# Fitting an antibody to a bacterial DUF6922 protein

Let's begin with an aspartate. It sits in a helix of our target, a bacterial DUF6922 domain-containing protein, and both chains of our starting antibody Fv reach toward its negative charge.

Here is the target: MKVMKFRQSLFWDADPKKIDPQKNAQYIIERVADFGHDDEVRWVWNFYDKPLLKRIIEKSRCLRAETKNLWTALLME

And here is the starting antibody: VH: EVQLVESGGGLVQPGGSLRLSCAASGFTFSNYFIHWVRQSPGKGLEWVARIVLGNGNTRYADSVKGRFTISADTSKNTAYLQMNSLRAEDTAIYYCSRSRIIKPIGFDYWGQGTLVTVSS VL: DIQMTQSPILLSASVGDRVTITCRASQDIENNLAWYQQRTNGSPRLLIYSASNLYSGVPSRFSGSRSGTDFTLTISSLQPEDEADYYCQQQYSSPYTFGAGTKVEIK

This is the structural model for those sequences.
Amino acid sequence: MKVMKFRQSLFWDADPKKIDPQKNAQYIIERVADFGHDDEVRWVWNFYDKPLLKRIIEKSRCLRAETKNLWTALLME
Amino acid sequence: EVQLVESGGGLVQPGGSLRLSCAASGFTFSNYFIHWVRQSPGKGLEWVARIVLGNGNTRYADSVKGRFTISADTSKNTAYLQMNSLRAEDTAIYYCSRSRIIKPIGFDYWGQGTLVTVSS
Amino acid sequence: DIQMTQSPILLSASVGDRVTITCRASQDIENNLAWYQQRTNGSPRLLIYSASNLYSGVPSRFSGSRSGTDFTLTISSLQPEDEADYYCQQQYSSPYTFGAGTKVEIK
């Protein structure tokens, strides 16, 4: 699957060229879940395994409560 | 039976305000985007805004940013469009519609529309 | 913003004719394109999603196809009830822009 473009405005505290989808999965998932554009949300959904998404969403200390609720509902189908 | 019903349209003077409602039924509201789309003679269909009910994330067309606010009340399964600083070019039929957040299968249900006329 | 260029603006055809409407995206949108029908005094009705998938309840004479950023809606045998306006819409990202529309008339 094609790697999405990492926008500086979404990843404002990092160099987008240094973001690695495998090494930085939690960072990417959390930023996209709270602030991603619609195409970025779909990219995260399709790129990462659902068990990984579920674990990161459930354990996150950074996500807004509403975002956790949304992604929990999406992952339950 | 999925239903979307718009209300709140009417005649308003330039600079005025109006609030539209979109009452939704027959589906799990949190799994969808709710959109507002408007249609005017000669300009066709124009996407205006959408909301993700579950986390409140919003997006707006540039033509309405700063003037329109989309919101929702989960307890009523209703989305709203607050329109401020109205201009003649905002005159249109306003539709609400839905699409899936994850699987983009198009805007599959539309309301009947509500007319907004902005005229002196 | 992604511009959607739709042609023709007006199409006049006879019952039974094969009708083709085209839409071009200003950038790659993958298969993220929908087609809508709007009859006089009606709301838009989804016909095709993901460029080529027929929506439930839509007659099989409607079909969609993609070649790069060019998208086509085809009506294989025009029927009287197909007299309407037709719109494409990109579904890739907001703002979810529409084509300008095609009016299909029966001769």

Every structure and every change in binding you will meet is a prediction, never a measurement. Residues are numbered sequentially along each chain, without an antibody numbering scheme.

That aspartate is target Asp38, met by heavy-chain Phe33 and Arg50 and light-chain Tyr96. Elsewhere, heavy-chain loops cover the target's hydrophobic Trp45, Leu70 and Leu74. We compare each variant with the baseline, the best design so far.

## 1. Heavy-chain Asn55Tyr, light-chain Gln91His

These swaps make predicted binding weaker. In CDR-H2, Asn55 hydrogen-bonds through its backbone to target Arg64 and rests against Glu66 and Leu70. Tyrosine lies against Asn69 and Leu70 instead, losing the bond, perhaps because its ring needs more room. Light-chain position 91 only grazes target Arg42 either way. We keep the baseline.

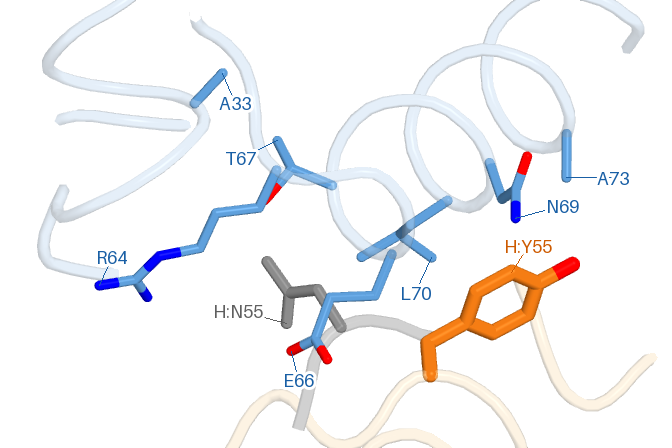
Heavy-chain Asn55Tyr near target Arg64, Glu66, Asn69 and Leu70, with the old side chain gray, the new one orange and target residues blue. Dashes in these pictures mark polar contacts in a single prediction; some don't hold up in repeat predictions, and the text doesn't count them.

## 2. Light-chain Ser93Asn and Tyr96Met

Modeling suggests that, with these swaps, the antibody loses much of its affinity. In CDR-L3, Ser93 touches target Asp39, while Tyr96 leans on Asp38 and hydrogen-bonds to it. Methionine cannot supply that hydroxyl, a plausible cost, but the variant has no reliable placement to inspect.

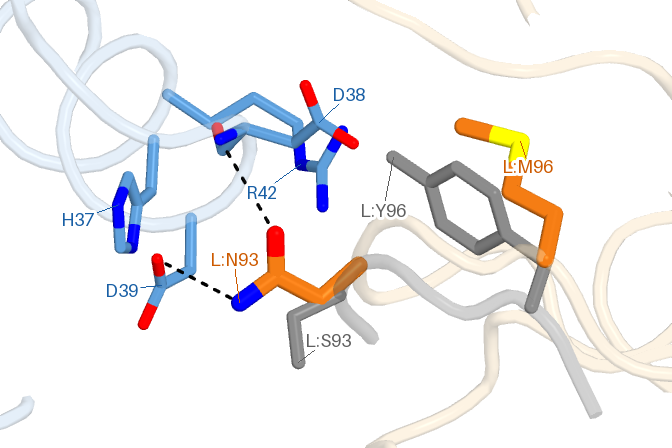
Light-chain Ser93Asn and Tyr96Met near target Asp38 and Asp39.

## 3. Heavy-chain Asn31Val

Our model suggests that this swap enhances recognition of the target. In CDR-H1, asparagine hardly reaches target Ala73 and Leu74, whereas valine settles against both, and against Glu77. A small, branched hydrocarbon seems to suit this largely nonpolar patch. This becomes our baseline.

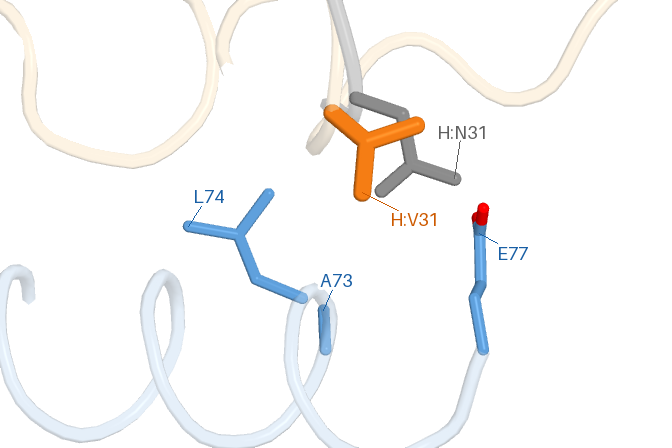
Heavy-chain Asn31Val beside target Ala73, Leu74 and Glu77.

## 4. Heavy-chain Asn55Gln, light-chain Tyr96His

Here's the takeaway for this pair: predicted binding deteriorates. Glutamine trades the bond to target Arg64 for hydrogen bonds to Thr67 and the Ala33 backbone. Histidine still bonds to target Asp38 but loses tyrosine's snug fit against it. Either loss could be responsible, and neither swap stays.

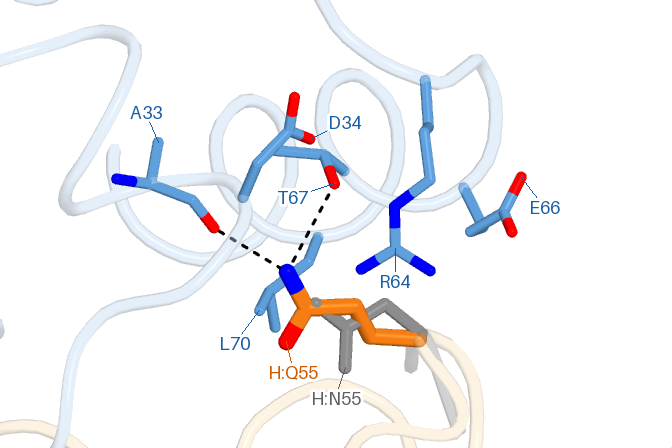
Heavy-chain Asn55Gln among target Ala33, Arg64 and Thr67.

## 5. Heavy-chain Gly54Val and Ile102Val

This variant is predicted to be a better binder than the baseline. Glycine only skims the target, while Val54 lies against Asn69 and Leu70. In CDR-H3, the smaller Val102 still touches target Trp45 and Leu74, and heavy-chain Ile101 now reaches Leu74. The added hydrophobic contact may outweigh the loss of heavy-chain Asn57's bond to target Arg64 and Asn55's contact with Leu70. We carry both swaps forward, unable to divide the credit.

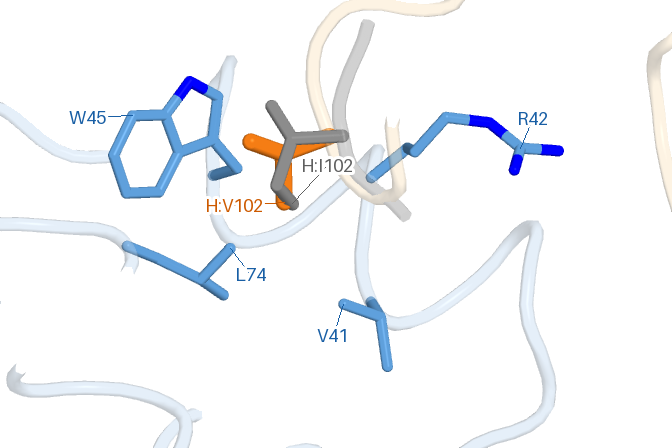
Heavy-chain Ile102Val beside target Trp45 and Leu74.

## 6. Heavy-chain Ile101Asp, light-chain Tyr96Arg

For this variant, computed affinity is far lower. The swaps put charges where isoleucine meets target Leu74 and tyrosine meets Asp38. A carboxylate should dislike a leucine neighbor, and arginine might favor an aspartate, but with no trustworthy complex we cannot separate their effects.

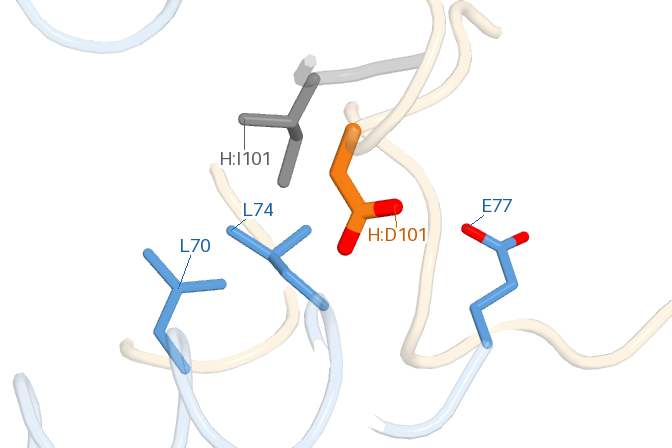
Heavy-chain Ile101Asp, laid onto the earlier design's pose, near target Leu70, Leu74 and Glu77.

## 7. Heavy-chain Val31Asn and Arg100Ser

Together, these swaps make predicted binding much weaker. We give up valine's contacts with target Ala73, Leu74 and Glu77, plus the salt bridge from Arg100 in CDR-H3 to Glu77, and the placement becomes uncertain. Since the starting antibody docks with Asn31, suspicion falls more on losing the arginine.

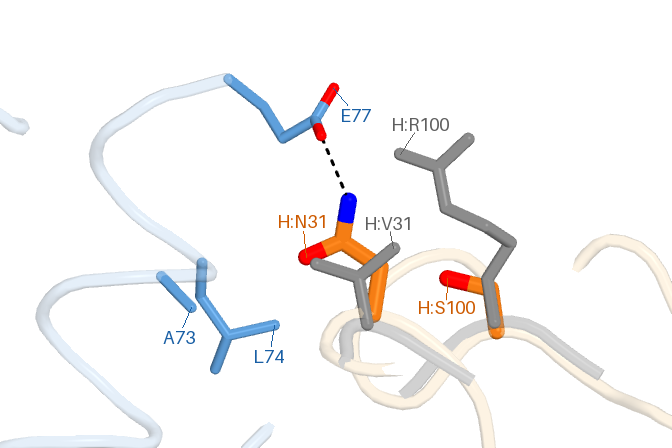
Heavy-chain Val31Asn and Arg100Ser near target Ala73, Leu74 and Glu77.

## 8. Heavy-chain Arg50Lys and Val52Pro

Modeling suggests a large loss of affinity upon these swaps. In CDR-H2, Arg50 forms a salt bridge with target Asp38, and Val52 touches Leu70. Lysine keeps the charge but changes its geometry, while proline may distort the backbone. These remain guesses, as no dependable pose emerges.

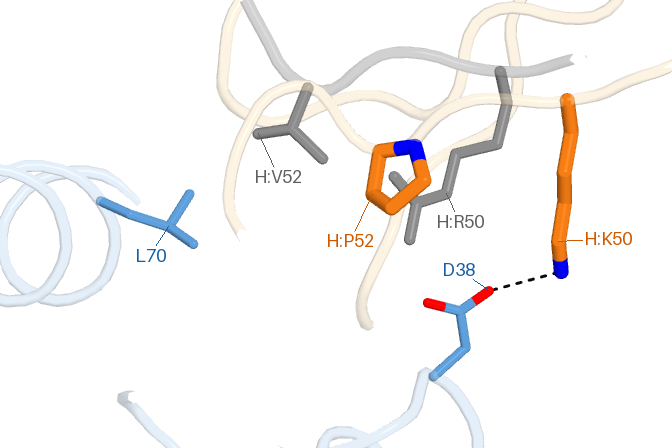
Heavy-chain Arg50Lys and Val52Pro near target Asp38 and Leu70.

## 9. Heavy-chain Asn55Leu, light-chain Tyr92Phe

Our model suggests that this pair severely hinders recognition. The antibody shifts: heavy-chain position 55 moves from target Glu66 to Trp45 and Leu74, and light-chain position 92 leaves Asp39 and Arg42 for Asn69. Heavy-chain Val52 and Val54 both lose target Leu70. Leucine may be drawn to the hydrophobic patch at the expense of the original fit.

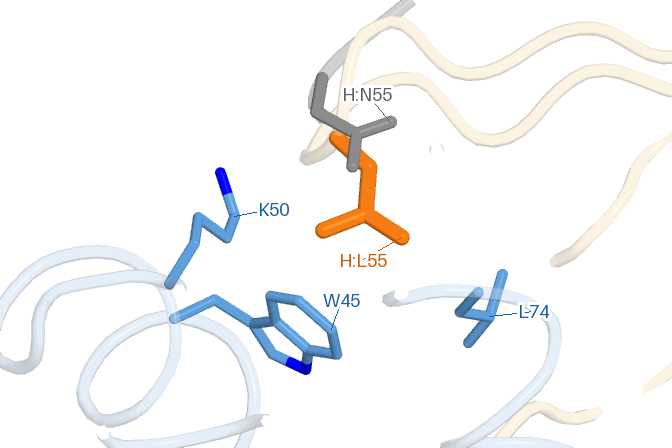
Heavy-chain Asn55Leu near target Trp45, Lys50 and Leu74, with the old binder laid onto the new pose.

## 10. Heavy-chain Arg100Ile

The takeaway for this swap is that predicted binding deteriorates sharply. Isoleucine cannot replace the salt bridge to target Glu77, and the model finds no convincing placement. With nothing else changed, we can infer that this baseline depends on the arginine, probably for its charge and reach.

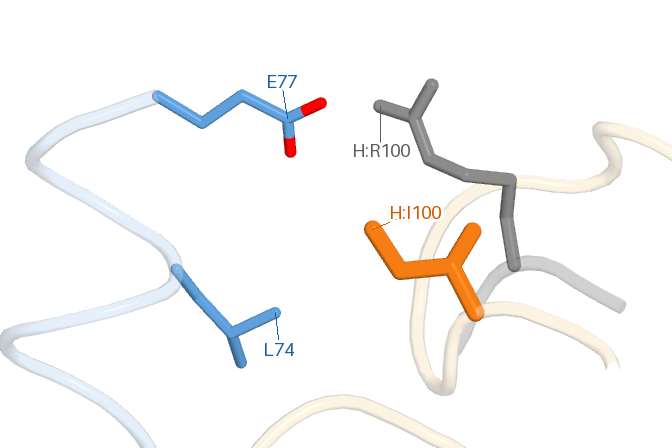
Heavy-chain Arg100Ile near target Leu74 and Glu77.

## 11. Heavy-chain Arg50Tyr and Val54Gly

We expect this variant to bind the target better than the baseline does. Tyrosine replaces the salt bridge to target Asp38 with close packing and hydrogen bonds to its side chain and backbone. Restoring glycine gives up valine's hold on target Asn69 and Leu70, but heavy-chain Asn55 gains bonds to Ala33, Arg64 and Thr67, perhaps because the loop has room to settle. Some contacts go, including heavy-chain Val102's with target Leu74. Both swaps enter the baseline, and the credit belongs to the pair.

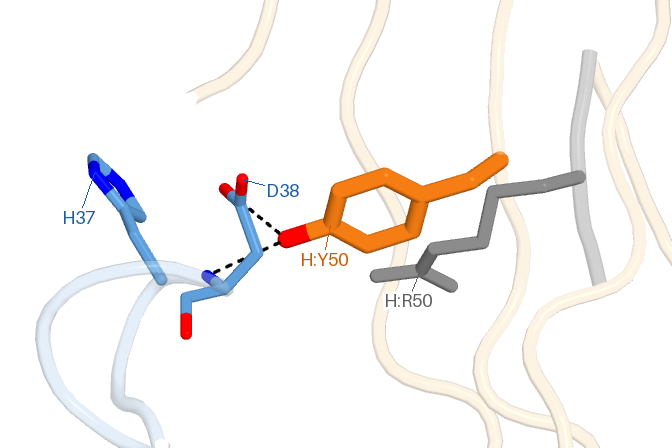
Heavy-chain Arg50Tyr beside target His37 and Asp38.

## 12. Heavy-chain Asn55Gly

Here, computed affinity is lower than the baseline's. Glycine keeps the backbone bond to target Arg64, but loses the bonds to Ala33 and Thr67 and the contact with Glu66 and Leu70. So the asparagine side chain itself appears to matter, and we keep it.

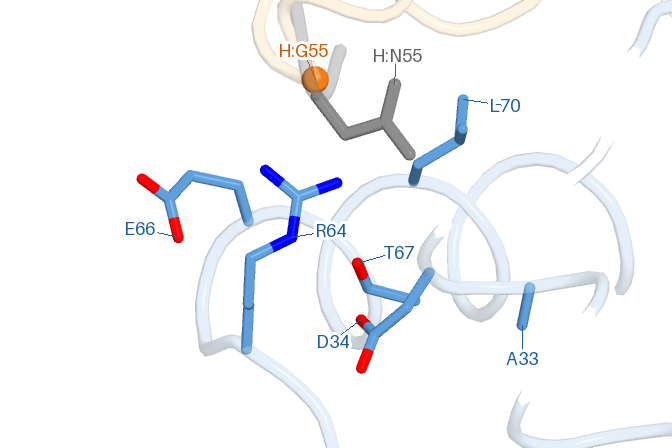
Heavy-chain Asn55Gly among target Ala33, Arg64, Glu66, Thr67 and Leu70.

## 13. Light-chain Tyr92Leu

This swap makes predicted binding about the same. The hydrogen bond to target Arg42 comes from the antibody's backbone, which likely explains why leucine serves as well. Light-chain Tyr96 loses its packing against target Asp38 without an evident penalty. The baseline stands.

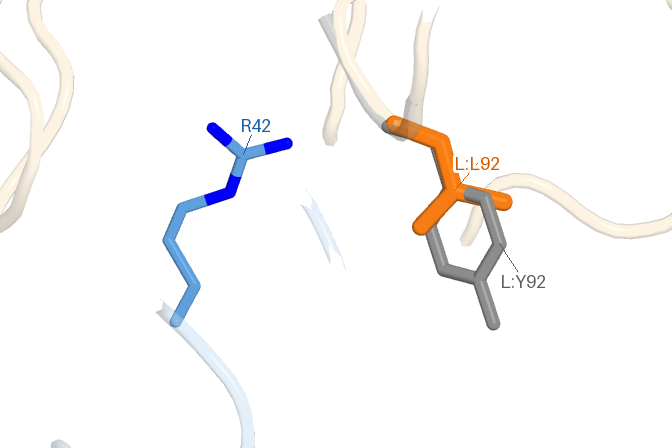
Light-chain Tyr92Leu beside target Arg42.

## 14. Heavy-chain Ile101Met and Val102Ala

Modeling suggests that the antibody loses a great deal of affinity with this pair. Methionine reaches beyond target Leu74 to Val41, Trp45 and Trp71, while position 102 leaves Trp45 for Ala33 and Val41. The pose shifts, and target Arg42 loses heavy-chain Pro104 and light-chain Tyr96. The new contacts apparently cannot repay that disruption.

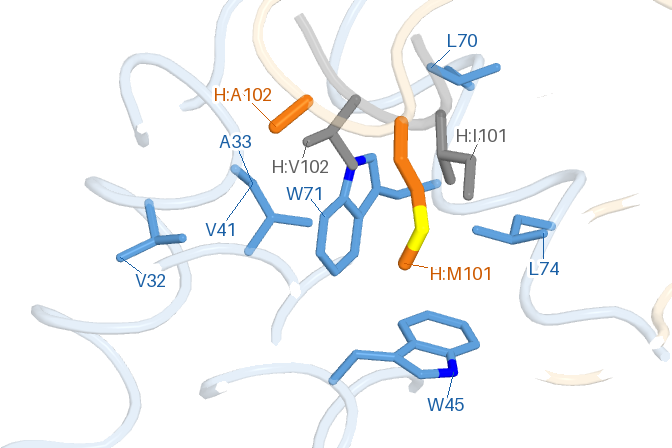
Heavy-chain Ile101Met and Val102Ala near target Ala33, Val41, Trp45 and Trp71, with the old binder laid onto the new pose.

## 15. Heavy-chain Gly54Tyr, light-chain Ser94Phe

Our model suggests that these swaps greatly hinder recognition. Where glycine makes little contact, tyrosine fits against target Ala33, Thr67, Leu70 and Trp71. But heavy-chain Asn55 loses its bond to target Ala33, and Val31 slips off Ala73 and Leu74. Meanwhile, phenylalanine forfeits Ser94's hydrogen bonds to target Asp38 and finds no lasting partner. Either bulky ring could be the cause.

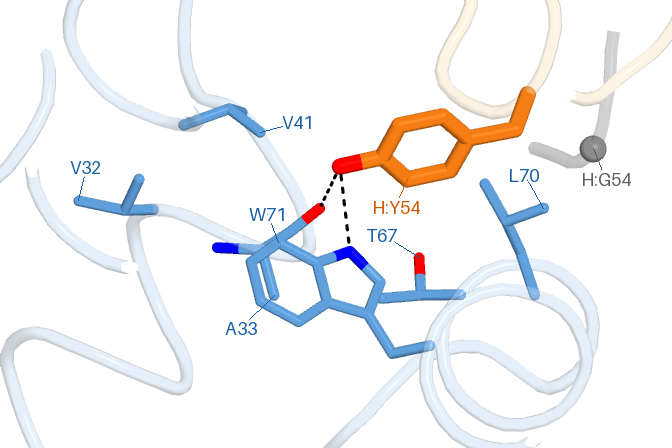
Heavy-chain Gly54Tyr among target Ala33, Thr67, Leu70 and Trp71.

## 16. Heavy-chain Ser30Gln

The takeaway here is that predicted binding holds steady. In CDR-H1, serine just brushes target Leu70, and the longer glutamine reaches Ala73. That contact, probably peripheral, seems to add little, so we keep serine.

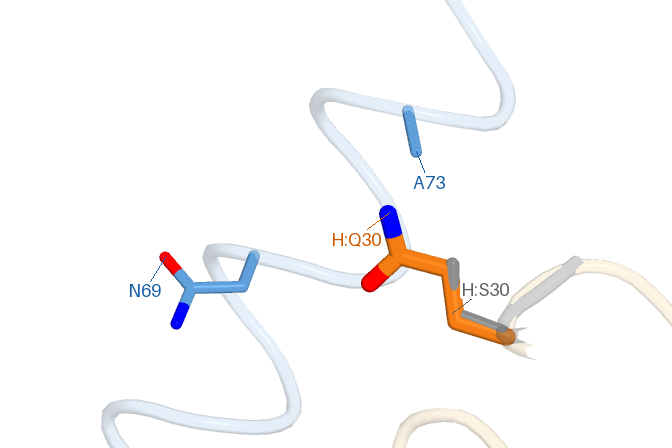
Heavy-chain Ser30Gln near target Asn69 and Ala73.

## What this target wants

Our best design is variant 11, which differs from the start by heavy-chain Asn31Val, Arg50Tyr and Ile102Val. It is predicted to bind far better, with a confidently modeled interface.

Here is its sequence: VH: EVQLVESGGGLVQPGGSLRLSCAASGFTFSVYFIHWVRQSPGKGLEWVAYIVLGNGNTRYADSVKGRFTISADTSKNTAYLQMNSLRAEDTAIYYCSRSRIVKPIGFDYWGQGTLVTVSS VL: DIQMTQSPILLSASVGDRVTITCRASQDIENNLAWYQQRTNGSPRLLIYSASNLYSGVPSRFSGSRSGTDFTLTISSLQPEDEADYYCQQQYSSPYTFGAGTKVEIK

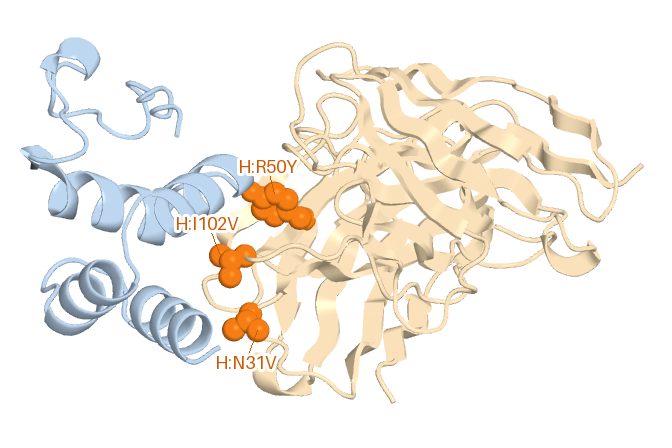
The final complex, with the target pale blue, the antibody pale orange and side chains that differ from the start as orange spheres.

Around target Asp38, the predictions favor hydroxyls and aromatic rings: heavy-chain Tyr50 and Phe33 and light-chain Ser94 and Tyr96, with heavy-chain Arg59 supplying a salt bridge. Near target Ala33, Arg64 and Thr67, they favor the compact amide of heavy-chain Asn55, which no variant replaces without a predicted loss.

Across target Trp45, Leu70, Ala73 and Leu74, they favor branched hydrophobic side chains: heavy-chain Val31, Val52, Ile101 and Val102. They also favor keeping heavy-chain Arg100, although its salt bridge to target Glu77 is not among the final model's contacts. Heavy-chain position 30 and light-chain position 92 each tolerate a swap.

What the predictions suggest avoiding, mostly on the evidence of paired swaps, is charge against the hydrophobic patch, removing hydroxyls from around target Asp38, and bulk that gains contacts locally while pulling the other loops out of place.